# Mutating a minibinder against a mycobacterial HxlR family regulator

The target is the HxlR family transcriptional regulator from Mycobacterium sp. 852002-50816_SCH5313054-b.

Target sequence: MALLDLLGRRWAMRVIWELRADELTFRQLQQRCSGVSASALNSRLRELREAGILGRGTDGYRLTEEGRSLLQAYEPLGRWAKRWARRQAGVAV

Starting binder sequence: PTKAEIGRGYLDESRQILASYKKKGNERTRVAYKLALIQLRLEAFDYATDAELDEMERIIRQV

Predicted structure:
């Protein structure tokens, strides 16, 4: 659950998602994560790097191969959780 | 449905799930609720406005 706690922190999944296709600088990530403070973004990037999910490229941050694999593994679990939560809420869809 | 309608739908559903969490959520189910909200926001990236995405993030934070 430590990994899931990290992924649930503010901005963590947003950062992973934004890095899925390209390297992005700190400033580019900050712009895409509207409203994030520099301190909060820096903390998220450090935590994700220490977990091996992202690293530094030539001109910015990038997902590692492990980070890409994590995103792929997460999606079916997230879909399951969405269906489960809909049942708790009584949502017809 | 239009792109804008799909985006608003994600926010609406996030609000419904948050209400369910506040009504009957507990420590044992909190992670499942949070994963659901994170998944909805992930799916919403290509449809929702920045304002809607920001509100969805605020909803996640409440869980």
């Amino acid at each position: 659950m430590a990994l899931l706690d990290l992924l649930g922190r503010r901005w963590a999944m947003r950062v992973i998602w934004e890095l899925r296709a390209d390297e992005l600088t700190f400033r580019q990530l900050q712009q895409r994560c509207s409203g994030v403070s520099a301190s909060a973004l820096n903390s998220r990037l450090r935590e994700l790097r220490e977990a091996g999910i992202l690293g530094r490229g030539t001109d910015g941050y990038r997902l590692t191969e492990e980070g890409r694999s994590l995103l792929q593994a997460y999606e079916p679990l997230g879909r399951w959780a969405k269906r489960w939560a809909r049942r708790q809420a009584g949502v017809a869809v | 449905p239009t792109k804008a309608e799909i985006g608003r739908g994600y926010l609406d559903e996030s609000r419904q799930i948050l209400a369910s969490y506040k009504k009957k959520g507990n420590e044992r189910t909190r992670v499942a609720y949070k994963l659901a909200l994170i998944q909805l926001r992930l799916e919403a990236f290509d449809y929702a406005t920045d304002a809607e995405l920001d509100e969805m993030e605020r909803i996640i934070r409440q869980v």

Every structure and binding effect described here is computed, and none is measured.

## Ile17→Val and Phe45→Gly

Ile17→Val with Phe45→Gly is worth a look, because predicted binding hardly moves from that of the starting design, our first baseline. In the binder's helix 1, valine still reaches target Ala85. In helix 2, glycine gives up the ring that lay against target Arg14 and Trp17, and binder Glu13 also stops packing against target Arg86. The ring seems dispensable in this setting, but neither mutation is kept.

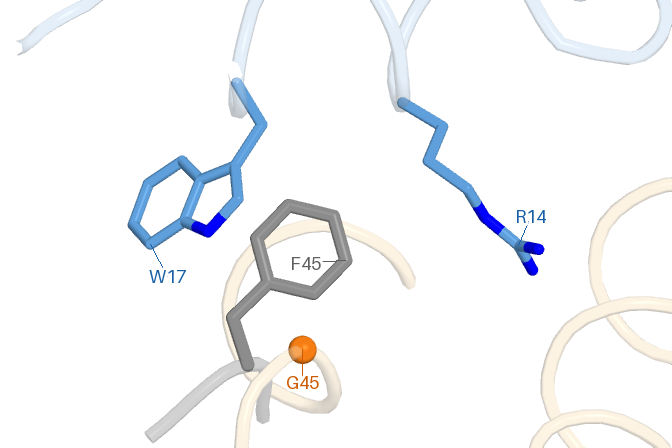
Phe45→Gly beside target Arg14 and Trp17, with the old side chain gray, the new residue orange and the target's residues blue. Dashes in these pictures mark polar contacts in a single prediction; the text goes by what most predictions agree on, which may be fewer bonds.

## Ala36→Ser and Phe45→Ala

The predicted outcome of Ala36→Ser with Phe45→Ala is a less stable complex. In the baseline, Ala36 in helix 2 rests on target Ala81; the variant cannot be placed reliably. Since losing the ring at binder position 45 was tolerated before, I suspect the serine, whose hydroxyl may be costly to bury.

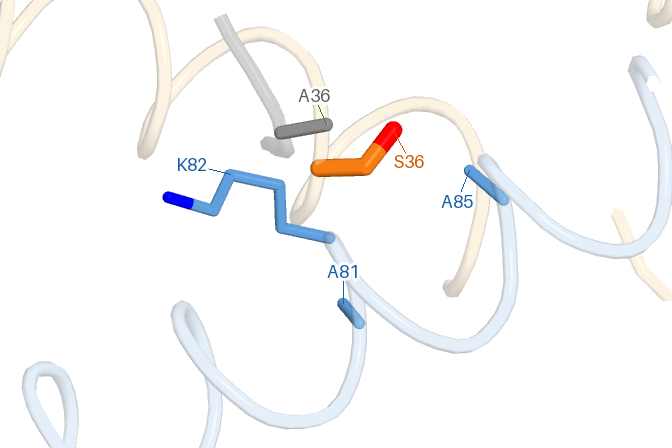
Ala36→Ser near target Ala81, Lys82 and Ala85.

## Glu13→Gln and Tyr33→Phe

Glu13→Gln with Tyr33→Phe yields a binder expected to grip about as firmly as the baseline, which stays. In helix 1, glutamine trades a salt bridge to target Arg86 for a hydrogen bond. In helix 2, phenylalanine covers target Trp84 and Gln88 as tyrosine did, suggesting the hydroxyl adds little. New contacts elsewhere, including binder Val31 against target Leu4, bring no net gain.

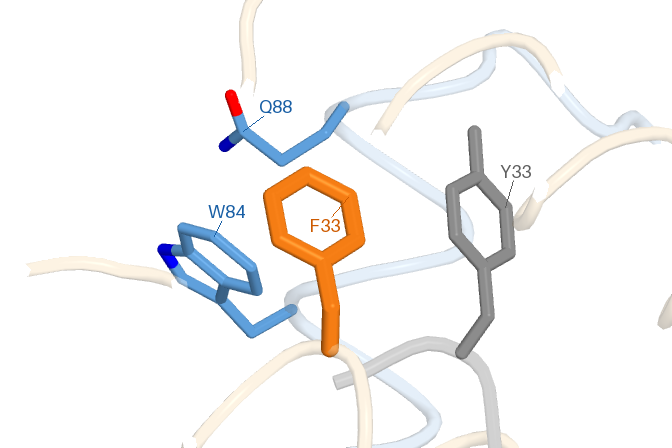
Tyr33→Phe beside target Trp84 and Gln88.

## Glu13→Ile and Ala36→Thr

Glu13→Ile with Ala36→Thr deserves a look, because it severely impairs predicted binding. No trustworthy pose emerges, so we have only chemistry to go on. Isoleucine cannot form the salt bridge to target Arg86, and branched threonine may crowd target Ala81. Either could be responsible.

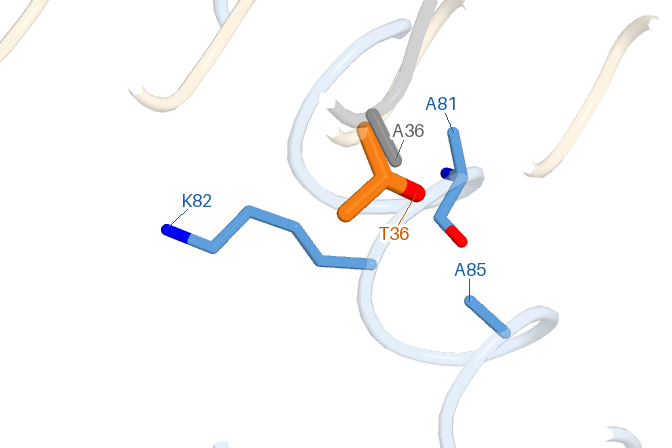
Ala36→Thr with target Ala81, Lys82 and Ala85.

## Ile17→Val and Gln39→Arg

The computed outcome of Ile17→Val with Gln39→Arg is a complex of essentially unchanged stability, so the baseline stands. Valine again keeps target Ala85. Binder Gln39, in helix 2, lies over target Gly78 and Lys82; arginine keeps both and adds a backbone hydrogen bond and packing with target Tyr74, plus a salt bridge to Glu75. Repulsion from the target's nearby Arg79 and Lys82 may cancel those gains.

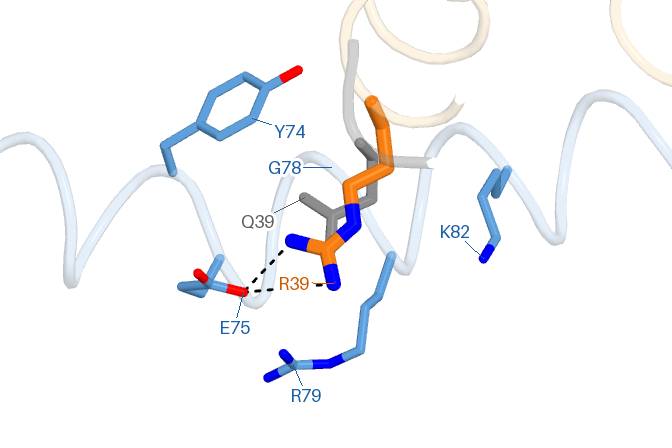
Gln39→Arg among target Tyr74, Glu75, Gly78, Arg79 and Lys82.

## Glu13→Val and Gln39→Asn

Glu13→Val with Gln39→Asn gives a binder predicted to hold less firmly than the baseline. Its placement is uncertain. Valine has no charge to offer target Arg86, and the shorter amide may fall short of target Gly78 and Lys82, but I cannot separate the two effects.

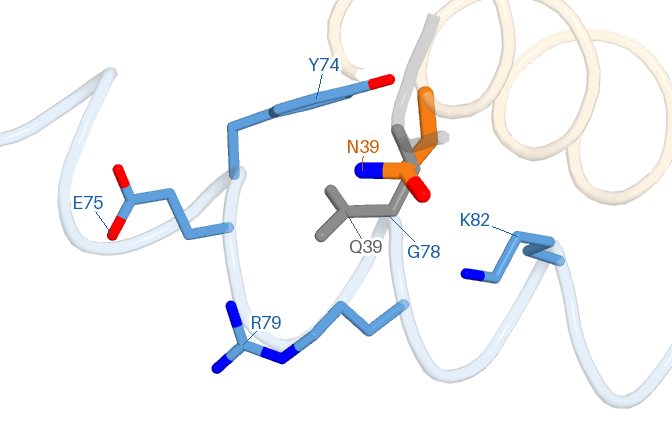
Gln39→Asn near target Tyr74, Gly78 and Lys82.

## Tyr33→Gln and Gln39→Glu

Tyr33→Gln with Gln39→Glu merits attention, because modelled binding falls steeply, leaving no dependable pose. Glutamine removes the aromatic face that met target Trp84 and Gln88. You might expect glutamate to suit target Arg79 and Lys82, but the target's Glu75 is also close and could repel it.

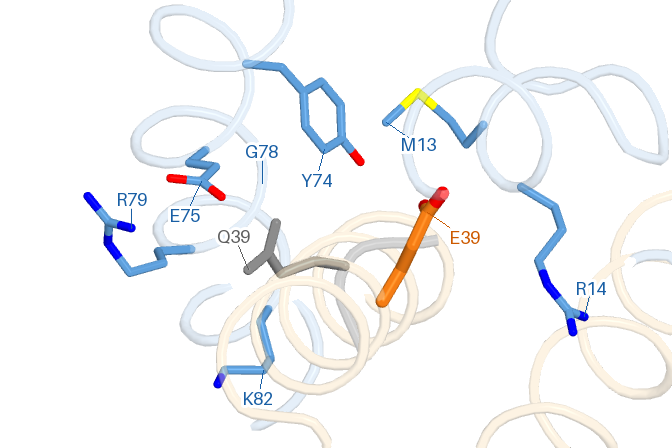
Gln39→Glu, overlaid on the baseline pose, with target Glu75, Gly78, Arg79 and Lys82.

## Gln39→Asn and Phe45→Leu

For Gln39→Asn with Phe45→Leu, the predicted outcome is a destabilized complex, with geometry too uncertain to read. Both side chains shrink, one facing target Gly78 and Lys82, the other target Arg14 and Trp17. Asparagine has now accompanied a loss twice, which casts suspicion on it without isolating it.

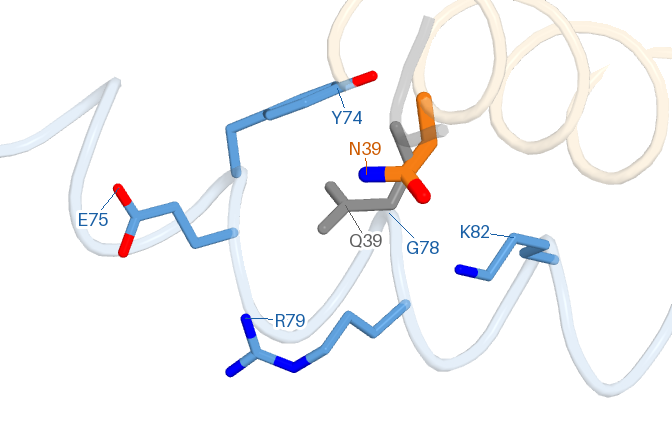
Gln39→Asn with target Glu75, Gly78, Arg79 and Lys82.

## Ala36→Met and Leu40→Trp

Ala36→Met with Leu40→Trp produces a binder expected to grip far less firmly than the baseline. The original residues sit a turn apart on helix 2, against target Ala81 and Lys82 respectively. Enlarging both plausibly holds the helix off the target, though there is no reliable pose to confirm that.

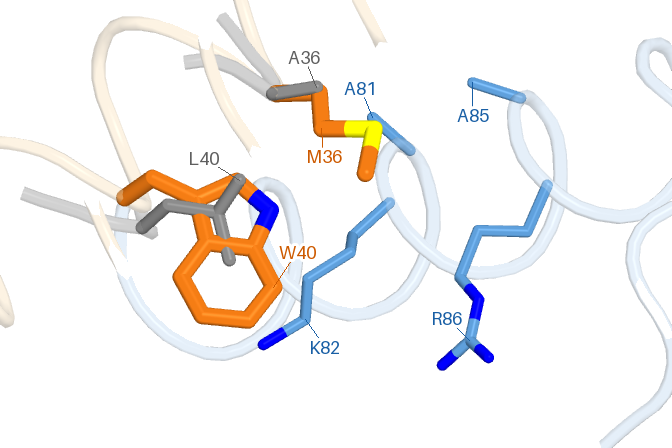
Ala36→Met and Leu40→Trp with target Ala81, Lys82, Ala85 and Arg86.

## Ala32→Val and Arg41→Glu

Ala32→Val with Arg41→Glu is worth examining, because it greatly improves predicted binding, and this variant becomes the baseline. Both sites are in helix 2. Alanine touched only target Trp84, whereas valine nestles among Trp80, Ala81 and Trp84. Binder Arg41 sat near the like charge of target Arg14; glutamate removes that conflict while only grazing target Met13.

Binder Leu35, Ile38 and Phe45 also pick up target Ala81, Leu7 and Met13 respectively, while binder Tyr33 and Gln39 let go of target Gln88 and Lys82. Better hydrophobic filling and relief of repulsion are both plausible causes, and the credit belongs to the pair.

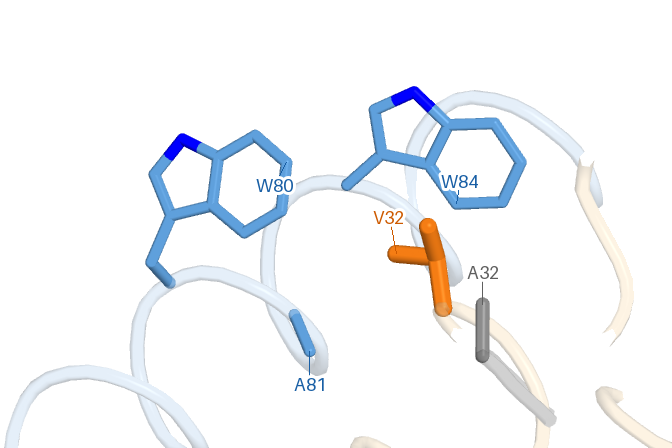
Ala32→Val beside target Trp80, Ala81 and Trp84.

## Ile17→Tyr and Asp54→Ala

The modelled outcome of Ile17→Tyr with Asp54→Ala is a more stable complex, and both mutations join the baseline. Tyrosine keeps target Ala85 and extends to Arg86, whose long side chain can suit an aromatic ring. In helix 3, alanine surrenders a salt bridge to target Arg10 and scarcely reaches it. Binder Glu43 gains packing against target Lys82, while binder Leu35 loses target Ala81. I infer that this salt bridge is expendable.

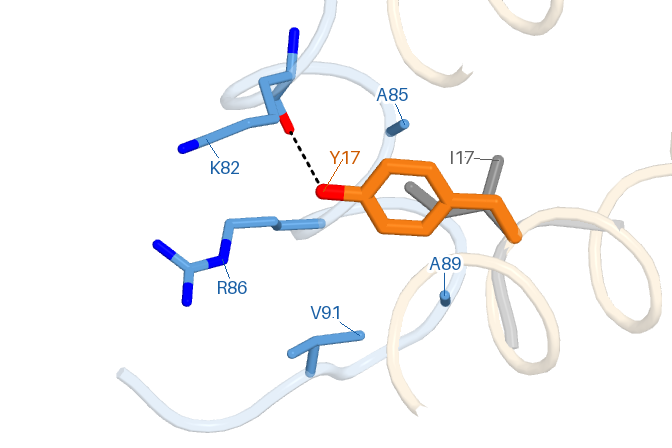
Ile17→Tyr near target Ala85, Arg86, Ala89 and Val91.

## Glu13→Ile and Tyr33→Glu

Glu13→Ile with Tyr33→Glu yields a binder predicted to hold far more weakly than the new baseline. Isoleucine loses the salt bridge to target Arg86 and finds no lasting partner. Glutamate leaves target Trp84, merely brushing Ala85 and Gln88, and binder Gln16 slips off target Val91. Glutamine and phenylalanine were tolerated at these sites, probably because they preserved a polar bond and a ring.

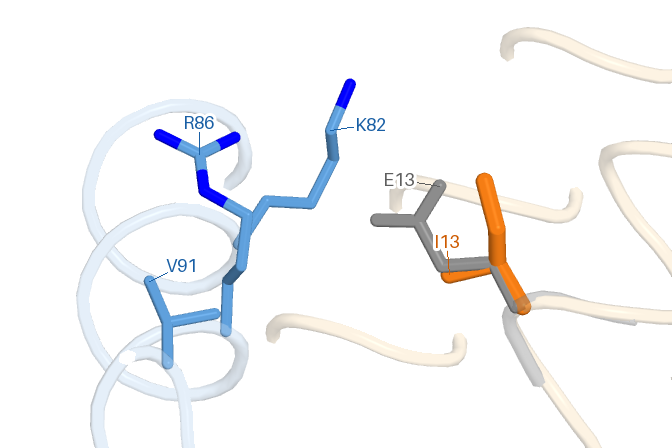
Glu13→Ile with target Lys82, Arg86 and Val91.

## Gln16→Met and Phe45→Leu

Gln16→Met with Phe45→Leu repays a look, because it sharply weakens computed binding. Methionine in helix 1 meets target Val91 just as glutamine did. Leucine retains target Arg14 and Trp17 but loses Met13. Binder Lys34 also parts from target Leu4, and binder Ile38 and Ile60 from target Gly8. That wider loosening may matter, since ring loss alone is a poor explanation when glycine was tolerated in the starting design.

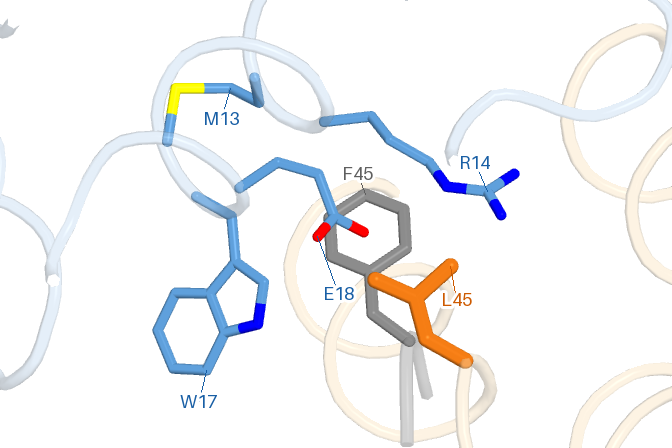
Phe45→Leu beside target Met13, Arg14, Trp17 and Glu18.

## Ser20→His and Leu35→Glu

The predicted outcome of Ser20→His with Leu35→Glu is a strongly destabilized complex. Histidine in helix 1 keeps target Ala89 and hydrogen-bonds to the backbone of target Gln88, but binder Lys24 loses its own bond there. Glutamate in helix 2 retains target Leu4, Leu77 and the backbone hydrogen bond with Tyr74, yet neither it nor binder Leu42 now packs against that tyrosine. Placing a charge in this greasy patch is my likeliest explanation.

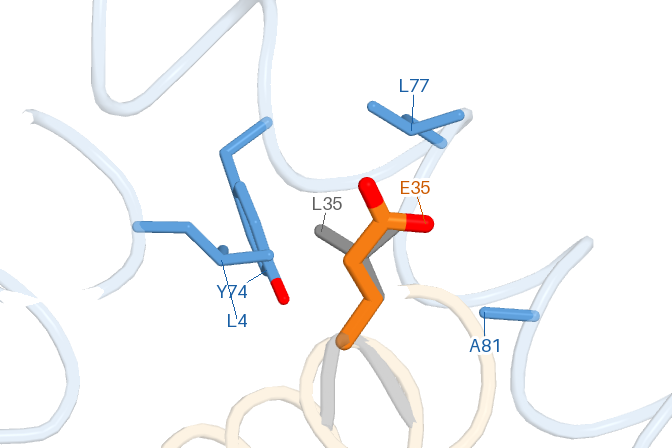
Leu35→Glu among target Leu4, Tyr74, Leu77 and Ala81.

## Ala36→Val and Asp46→Phe

Ala36→Val with Asp46→Phe gives a binder whose modelled grip is much weaker than the baseline's. Valine still touches target Ala81 and Lys82, while phenylalanine, in the loop after helix 2, loses the aspartate's contact with target Trp17. Along helix 1, binder Tyr17 and Ser20 leave target Arg86 and Ala89, and binder Lys24 shifts its packing from target Gln88 to Ala89. The valine's extra bulk may be nudging the binder out of position.

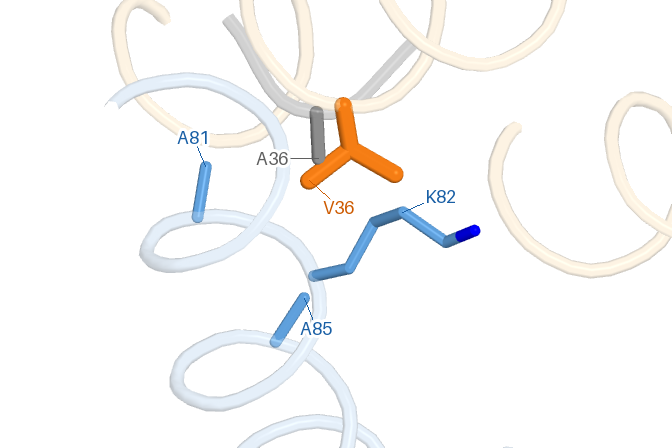
Ala36→Val near target Ala81, Lys82 and Ala85.

## Leu35→Lys and Glu57→Asp

Leu35→Lys with Glu57→Asp is worth considering, because predicted binding suffers badly, and no convincing pose remains. Lysine, like glutamate before it, brings a charge to where leucine met target Leu4, Tyr74 and Leu77, suggesting that neither sign suits this patch. Shortening binder Glu57 in helix 3 may also strain its salt bridge to target Arg10.

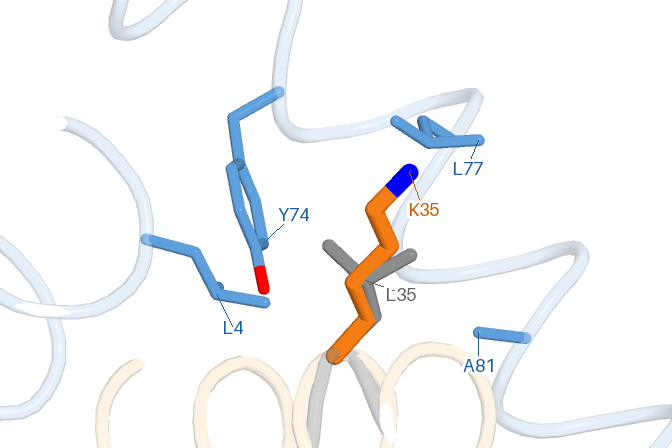
Leu35→Lys, overlaid on the baseline pose, with target Leu4, Tyr74, Leu77 and Ala81.

## Ile38→Val and Leu40→Lys

For Ile38→Val with Leu40→Lys, both in helix 2, the computed outcome is a far less stable complex with no well-defined arrangement. Isoleucine spanned target Leu7, Gly8, Met13 and Tyr74, so trimming it could leave a cavity. Leucine lay along target Lys82, which a lysine would probably repel.

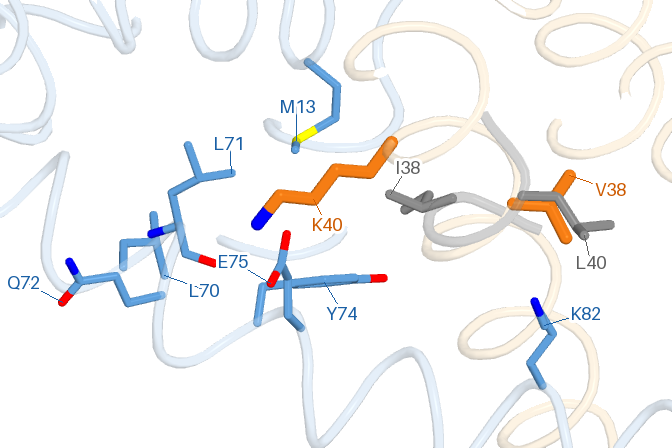
Ile38→Val and Leu40→Lys, overlaid on the baseline pose, with target Met13, Tyr74 and Lys82.

## What this target wants from a binder

The best design carries Ile17→Tyr, Ala32→Val, Arg41→Glu and Asp54→Ala. It is predicted to bind far better than the starting design, through a confidently modelled interface.

Final binder sequence: PTKAEIGRGYLDESRQYLASYKKKGNERTRVVYKLALIQLELEAFDYATDAELAEMERIIRQV

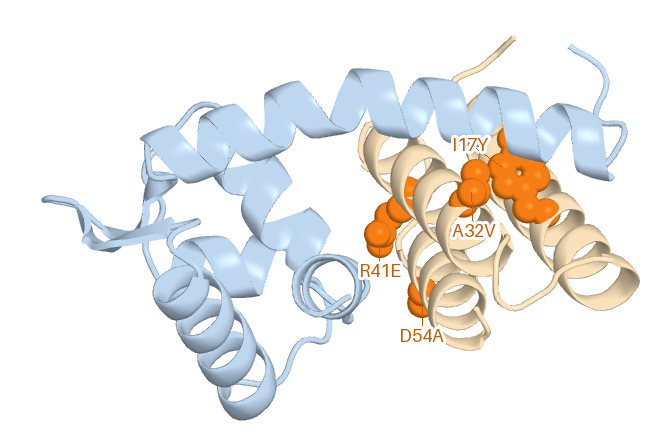
The final complex, with the target pale blue, the binder pale orange and the side chains that differ from the start as orange spheres.

Because the mutations came in pairs, preferences at single positions are inferences. The predictions favor a largely hydrophobic helix 2 as the core of the interface. Binder Val32 fits against target Trp80 and Trp84, and an aromatic residue at binder position 33 also covers Trp84. Binder Leu35, Ile38 and Leu42 gather around target Tyr74, and binder Leu40 lies along target Lys82. Position 36 of the binder appears to want alanine, as every variant with something larger there fares worse.

Around that core, the predictions favor glutamate or glutamine at binder position 13 and tyrosine at 17, both facing target Arg86. Binder position 39 accepts glutamine or arginine, and 41 seems better without a positive charge near target Arg14. Binder Phe45 is safest retained, although the evidence is mixed. The changes to avoid in the binder are charge at 35, bulk at 36, a branched hydrophobic residue at 13, loss of the ring at 33 and, more tentatively, asparagine or glutamate at 39, a shorter side chain at 38 or lysine at 40.